Substitutions in a minibinder against Oceanobacillus UreE

Target, the urease accessory protein UreE: MIIERVITNIEQMSQEEIERRHKEKVYLESDDLMKRIQRVTTDHGKELGIRLKETRDLVAGDVLFMDENNMIIVDVLMDDLLIISPKSITEMGIIAHQLGNRHLPAQFEGNDMLVQYDYLVAELLDELQIPYRREDRKVKQGFRHIGHSHD

Starting binder, 94 residues: LLKFKNKEGLKERAKERFLDFLEEYKEENPNFYIAPYREKNILKAFEDLASAIEVGITEEELKYYLREFRSLIEDKEFRKSFFKMLFEFLKENQ

Here is the predicted structure of the unmutated complex.
């Protein structure tokens, strides 16, 4: 079965529409969300081809298939994250600059910087005495590498 | 769509082929260095190409993956050898 478009997202559906259907999941790593063309396996062992005609990223809750009784939904595996909580704009500038020089993709939530866990990054944060925690978390969007946003 | 044969297990064969290539290249080029994050990114991109081939890609879509590899690989001699390996791999599966 080849999926050429995302039908909708569960956030755009009523709770009743979601609850009445059996849910089959495609679990993707966060790094796979930006992939328009990929072979995936559902939690029921069904193999699908994803070949999106539109340029877009997959997002958690995206519905790949839906009929009256069933739906196939994208879910995202947990990332092992470092949640970096610098105490000042200066500390954020220091760590963002150092991690940017290492080509590490990042996301930002309020005053926090999120990167995928790396023991060398944790050691750097310890040396700089920048507060952080390690946490398993589902991200809403994938970690994109800088320099791949060309049309 | 481009025509490929023996698609089953292509992603796994791509991983094995890259790791074998890299080991051989390092043996032939003792001063060669590649950062672990770059090696990981190149491997991921190669596995992604294999996964996309299993689904079906056009020539234009293949060109997109080739540009991705050129962006990921800065060392000119390593890049030349990598593309030689890549095209051999693709040809073997057509």
């Amino acid at each position: 079965m080849i999926i050429e478009r995302v039908i909708t997202n569960i956030e755009q559906m009523s709770q009743e529409e979601i609850e009445r259907r059996h849910k089959e999941k495609v679990y993707l790593e966060s790094d796979d969300l930006m992939k328009r063309i990929q072979r995936v396996t559902t939690d029921h062992g069904k193999e699908l081809g994803i070949r999106l005609k539109e340029t877009r990223d997959l997002v958690a809750g995206d519905v790949l298939f839906m009929d009256e009784n069933n739906m196939i939904i994208v879910d995202v595996l947990m990332d092992d994250l470092l949640i970096i909580s610098p105490k000042s704009i200066t500390e954020m500038g220091i760590i963002a600059h150092q991690l940017g020089n290492r080509h590490l993709p990042a996301q930002f939530e309020g005053n926090d910087m999120l990167v995928q866990y790396d023991y060398l990054v944790a050691e750097l944060l310890d040396e700089l005495q920048i507060p952080y925690r390690r946490e398993d978390r589902k991200v809403k969007q994938g970690f994109r590498h800088i320099g791949h946003s060309h049309d | 769509l481009l025509k490929f044969k023996n698609k089953e297990g292509l992603k796994e064969r791509a991983k094995e082929r890259f790791l074998d290539f890299l080991e051989e290249y390092k043996e032939e080029n003792p001063n060669f260095y590649i950062a672990p994050y770059r090696e990981k990114n190149i491997l991921k991109a190669f596995e992604d190409l294999a996964s996309a081939i299993e689904v079906g890609i056009t020539e234009e879509e293949l060109k997109y993956y080739l540009r991705e590899f050129r962006s990921l690989i800065e060392d000119k001699e390593f890049r030349k050898s990598f593309f030689k390996m890549l095209f051999e791999f693709l040809k073997e599966n057509q």

The site on the target includes strands carrying Ile37, Arg39 and Arg51, with Asp32, Lys35 and several histidines nearby. The binder meets it mainly through helix 2, the following loop and helix 3. All structures and binding outcomes here are predicted, not measured.

1. The first mutant is D48T+V55P+E68D. Binder Asp48 forms a salt bridge with target Lys35, Val55 rests against target Ile37, Gln38, Arg39 and Gly49, and Glu68 hydrogen-bonds to target His148. The mutant is expected to reduce affinity sharply, and the starting design stays. No reliable binding mode emerges. Proline may distort helix 2, while threonine gives up the charge pairing, so the cause cannot be singled out.

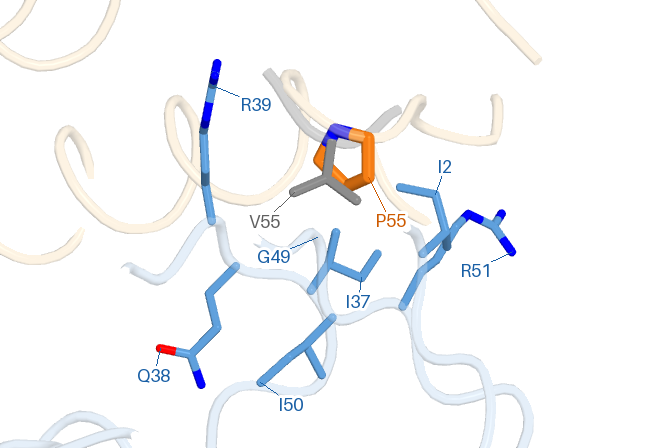
V55P, overlaid on the earlier pose near target Ile37, Gln38, Arg39 and Gly49, with the old side chain gray, the new one orange and target residues blue. Throughout, dashed lines are the polar contacts of just the one model drawn; the description keeps to bonds found in a majority of the models.

2. In L1M+R13K+L19E, binder Leu1 grazes target Arg51, while Arg13 and Leu19 in helix 1 have no lasting contact. Predicted affinity is essentially unchanged, and the substitutions are not kept. Met1 lies more fully against target Arg51, to no evident benefit, and the other positions stay out of the interface.

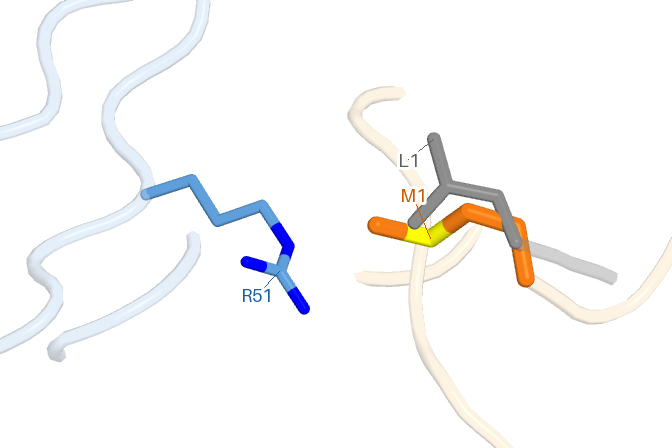
L1M beside target Arg51.

3. Next comes D20E+N41Q+E74D. Of the old residues, only Asn41 in helix 2 reaches the target, brushing its His145. The combination is computed to be favorable and becomes the best design so far. Gln41 hydrogen-bonds to the backbone of target His103, and Asp74 lightly touches that residue. Binder Tyr37 gains contact with target Leu104, and binder Arg38 with target Arg102 and His103. Glutamine's extra reach plausibly helps, though its effect is not isolated.

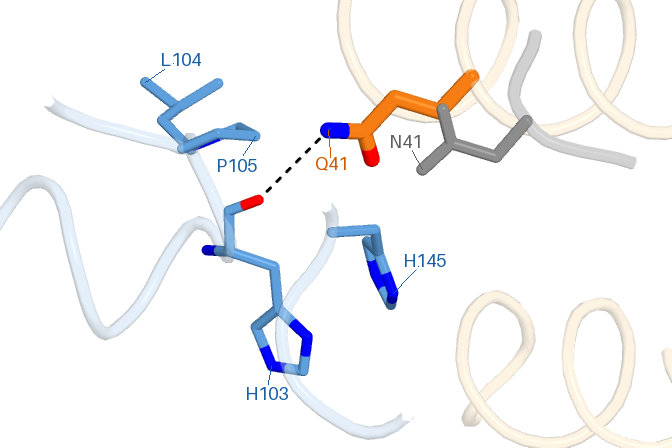
N41Q with target His103, Leu104, Pro105 and His145.

4. R38K+E54L+E61Y alters three charged residues. Binder Arg38 hydrogen-bonds to the backbone of target Arg102, Glu54 pairs with target Arg39, and Glu61 in helix 3 pairs with target Arg36 and Arg51. A large reduction in affinity is expected, so mutant 3 stands. The binder shifts, and Lys38 makes no stable contact. Leu54 still touches target Arg39 and Tyr61 hydrogen-bonds to the backbone of target Arg36, but neither can form a salt bridge. Removing negative charge opposite so many arginines is a likely cost.

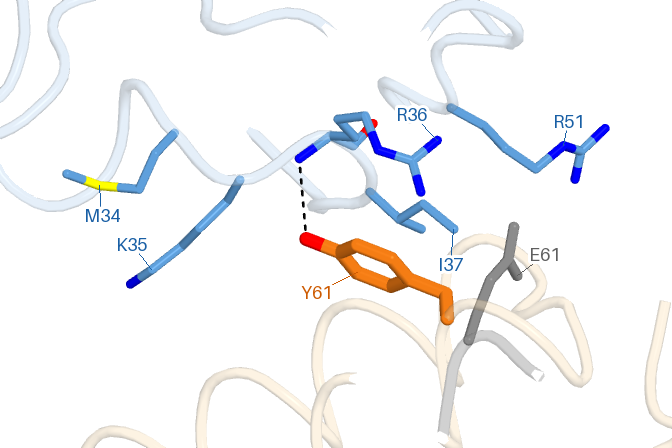
E61Y with target Lys35, Arg36, Ile37 and Arg51.

5. R38Y+I57G+E61K changes Arg38 and Glu61 again, along with Ile57, a loop residue lying against target Ile37. The result is computed to be strongly unfavorable, and the mutant is dropped. Its placement on the target is uncertain. Lys61 would bring positive charge toward the target's arginines, and Gly57 would remove a nonpolar contact and loosen the loop.

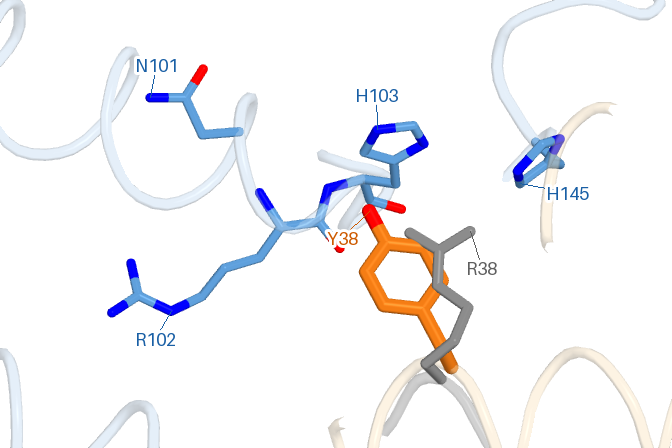
R38Y, overlaid on the earlier pose near target Arg102, His103 and His145.

6. R38M+E68N replaces Arg38, which engages target Arg102 and His103, and Glu68, which has no persistent contact in the best design so far. This pair is expected to reduce affinity and is set aside. Met38 sits clear of the target, Asn68 only skims target His148, and binder Gln41 loses its hydrogen bond. Methionine's side chain cannot donate a hydrogen bond as arginine's does, which may explain the loss.

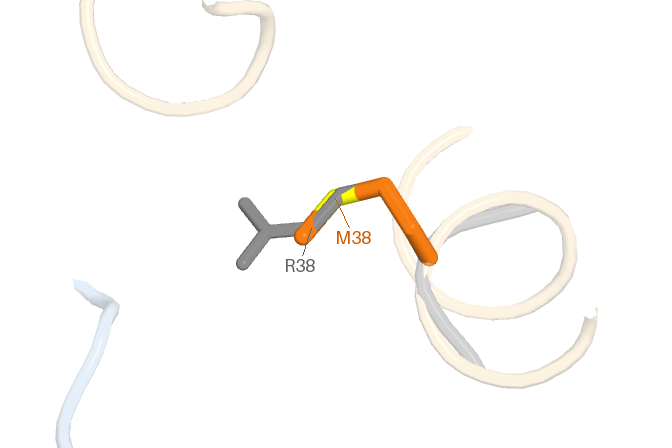
R38M, with the old binder overlaid on the new pose and no target residue near enough to draw.

7. In S51Y+E54Y+L72T, binder Ser51 hydrogen-bonds to the backbone of target Arg39, Glu54 pairs with that arginine's side chain, and Leu72 brushes target His145. Affinity is expected to fall steeply, and mutant 3 remains in place. No dependable complex is predicted. Serine fits close to the target strand, where a tyrosine ring probably lacks room, although the other substitutions may contribute.

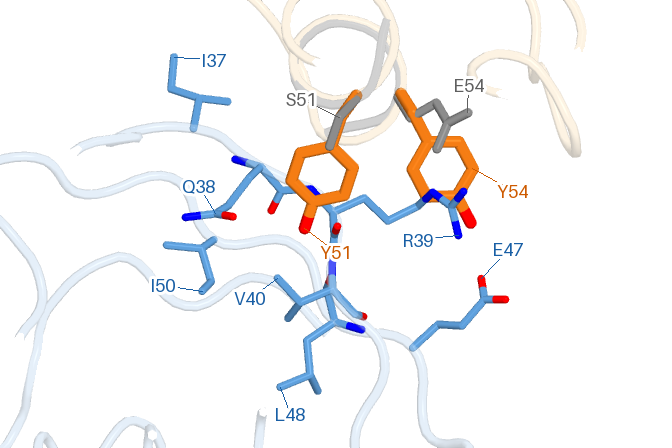
S51Y and E54Y, overlaid on the earlier pose near target Ile37, Gln38, Arg39 and Val40.

8. Y37W+E68H exchanges binder Tyr37, which lies against target Arg102 and Leu104, and the currently unengaged Glu68. The exchange is computed to be unfavorable and is not retained. Trp37 just reaches target Arg102, His68 finds no partner, and binder Arg38 loses its contacts. The larger ring seems to fit this patch less well.

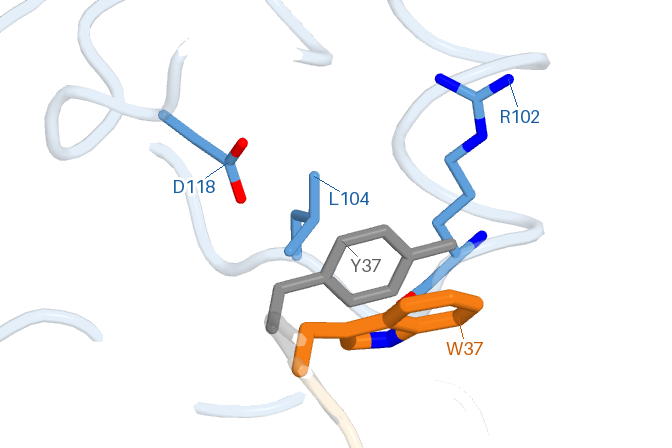
Y37W with target Arg102, Leu104 and Asp118.

9. K7P+Q41R+E54A involves Lys7, a loop residue without regular contact, Gln41, bonded to the backbone of target His103, and Glu54, paired with target Arg39. This mutant is expected to enhance affinity and becomes the best design so far. The backbone of Pro7 hydrogen-bonds to target Arg39, and Ala54 still touches that arginine. Arg41 lies against target His145 and hydrogen-bonds to it. Binder Tyr37 regains target His103, while Arg38 loses its contacts. Neither those contacts nor the Glu54 salt bridge appears essential here, perhaps because the new interactions compensate.

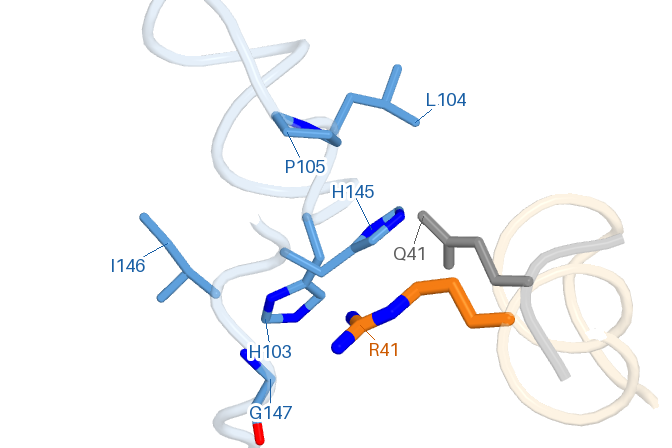
Q41R with target His103, Pro105, His145 and Ile146.

10. L1M+E20D+R41Y changes Leu1, at the edge of target Arg51, Glu20, away from the interface, and Arg41, bonded to target His145. The computed effect is neutral, so mutant 9 stays. Met1 touches no more than leucine does. Tyr41 rests on target Pro105 and His145 and hydrogen-bonds to the backbone of target His103. Position 41 apparently accepts different long side chains able to hydrogen-bond.

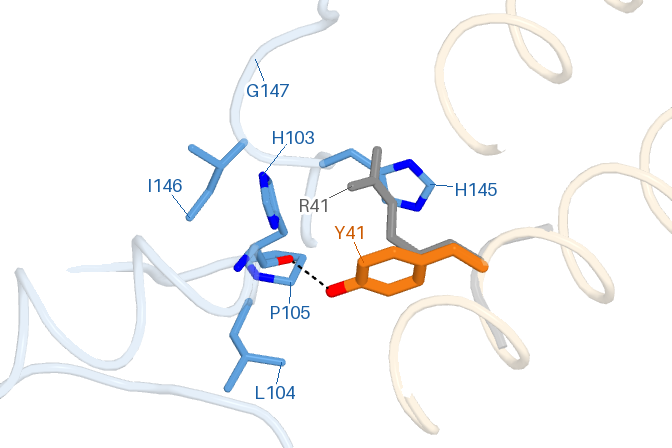
R41Y with target His103, Pro105, His145 and Ile146.

11. A54E+Q94L restores glutamate where Ala54 touches target Arg39, and replaces the terminal Gln94, which has no stable contact. Reduced affinity is expected, and both substitutions are discarded. The salt bridge to target Arg39 returns, but binder Tyr37 loses target His103 and Arg41 loses its hydrogen bond. With Leu94 also out of contact, position 54 is the likelier cause. An added salt bridge may not repay the contacts lost elsewhere.

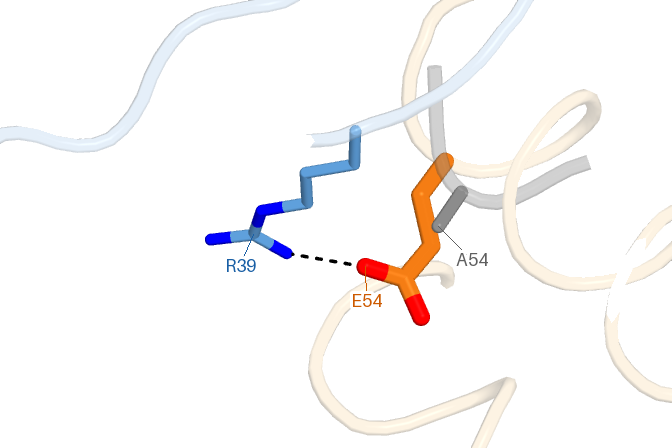
A54E beside target Arg39.

12. In I57V+F69I, binder Ile57 lies against target Ile37, and Phe69 in helix 3 makes no consistent contact. The pair is computed to be favorable and is carried forward as the best design so far. Val57 only grazes target Ile37 and Arg51, and Ile69 stays off the target. These contacts do not explain the gain; altered packing within the binder is one possibility.

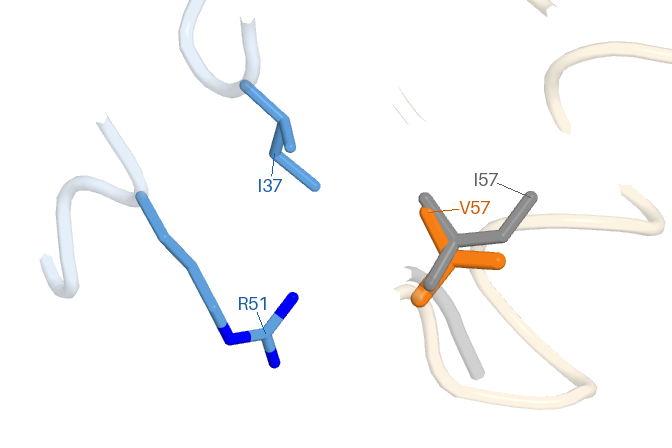
I57V with target Ile37 and Arg51.

13. P7S+D48E+E68D replaces Pro7, now just brushing target Arg39, Asp48, paired with target Lys35 near target Asp32, and Glu68, again bonded to target His148. The mutant is expected to reduce affinity greatly, leaving mutant 12 in place. The binder adopts a different pose. Ser7 loses contact, Glu48 keeps the salt bridge but not the close packing, and Asp68 skims target Lys35 instead. Every charge is preserved, so side-chain length or loop stiffness probably matters.

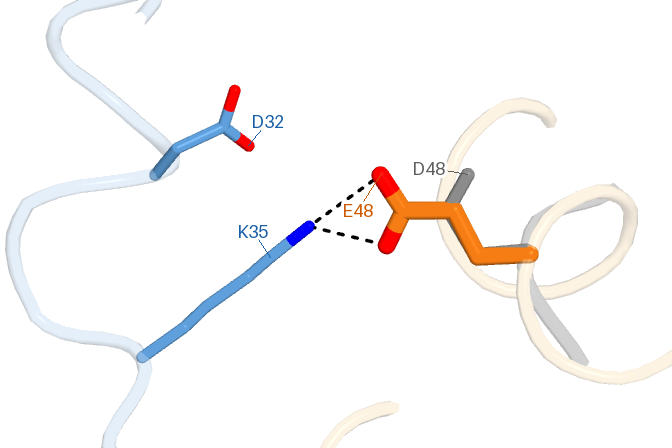
D48E near target Asp32 and Lys35, with the old binder overlaid on the new pose.

14. Y37L+G56E+E61L alters Tyr37, against target His103, Gly56, whose backbone hydrogen-bonds to target Arg51, and Glu61, paired with target Arg36 and Arg51. The outcome is computed to be highly unfavorable, and none is kept. The prediction settles on no clear pose. Leu61 cannot pair with arginine, and the loop may need a backbone shape that glycine adopts more easily than glutamate.

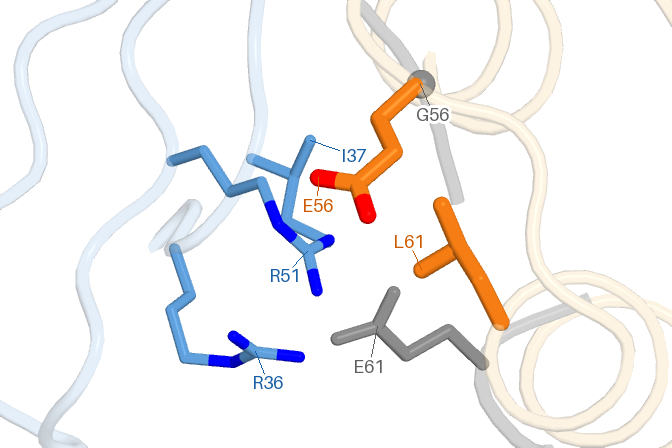
E61L and G56E, overlaid on the earlier pose near target Arg36, Ile37 and Arg51.

15. In L1Q+R41N+A52M, binder Leu1 rests on target Arg51, Arg41 on target His145, and Ala52 on target Ile37. A major loss of affinity is expected, and the mutant is rejected. Its position on the target is unresolved. The starting design has a defined pose with Asn41, so suspicion falls more on Met52, which may crowd target Ile37.

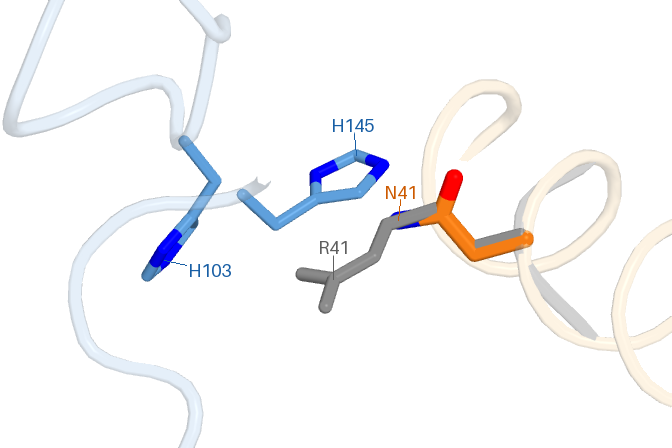
R41N, overlaid on the earlier pose near target His103 and His145.

The best design overall is mutant 12, which carries K7P+D20E+N41R+E54A+I57V+E74D+F69I. Its interface is predicted with confidence, and its expected affinity is far above that of the start.

Final binder: LLKFKNPEGLKERAKERFLEFLEEYKEENPNFYIAPYREKRILKAFEDLASAIAVGVTEEELKYYLREIRSLIDDKEFRKSFFKMLFEFLKENQ

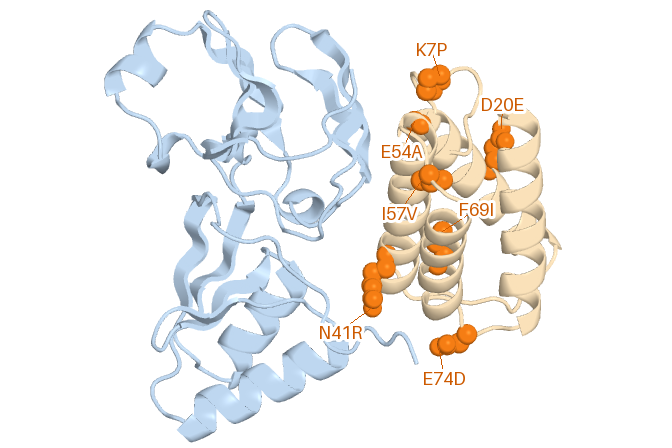
The final complex, with the target pale blue, the binder pale orange and side chains that differ from the start as orange spheres.

The predictions favor compact binder residues against the target strand bearing Ile37 and Arg39: Ser51 for its hydrogen bond, Ala52, Ala54 and Val55 for close packing, and Gly56 for its backbone bond to target Arg51. Around this core they favor complementary charges, with binder Lys44 facing target Asp32, Asp48 facing target Lys35, and Glu61 facing target Arg36 and Arg51. Toward the target's histidines, they favor binder Tyr37, Glu68, and a long hydrogen-bonding residue such as arginine or tyrosine at position 41.

They disfavor mutants with bulk at binder positions 51 or 52, proline at 55, loss of Gly56 or Glu61, or altered side-chain length at 48 and 68. Each of these changes comes in combination with others, so its individual effect remains an inference.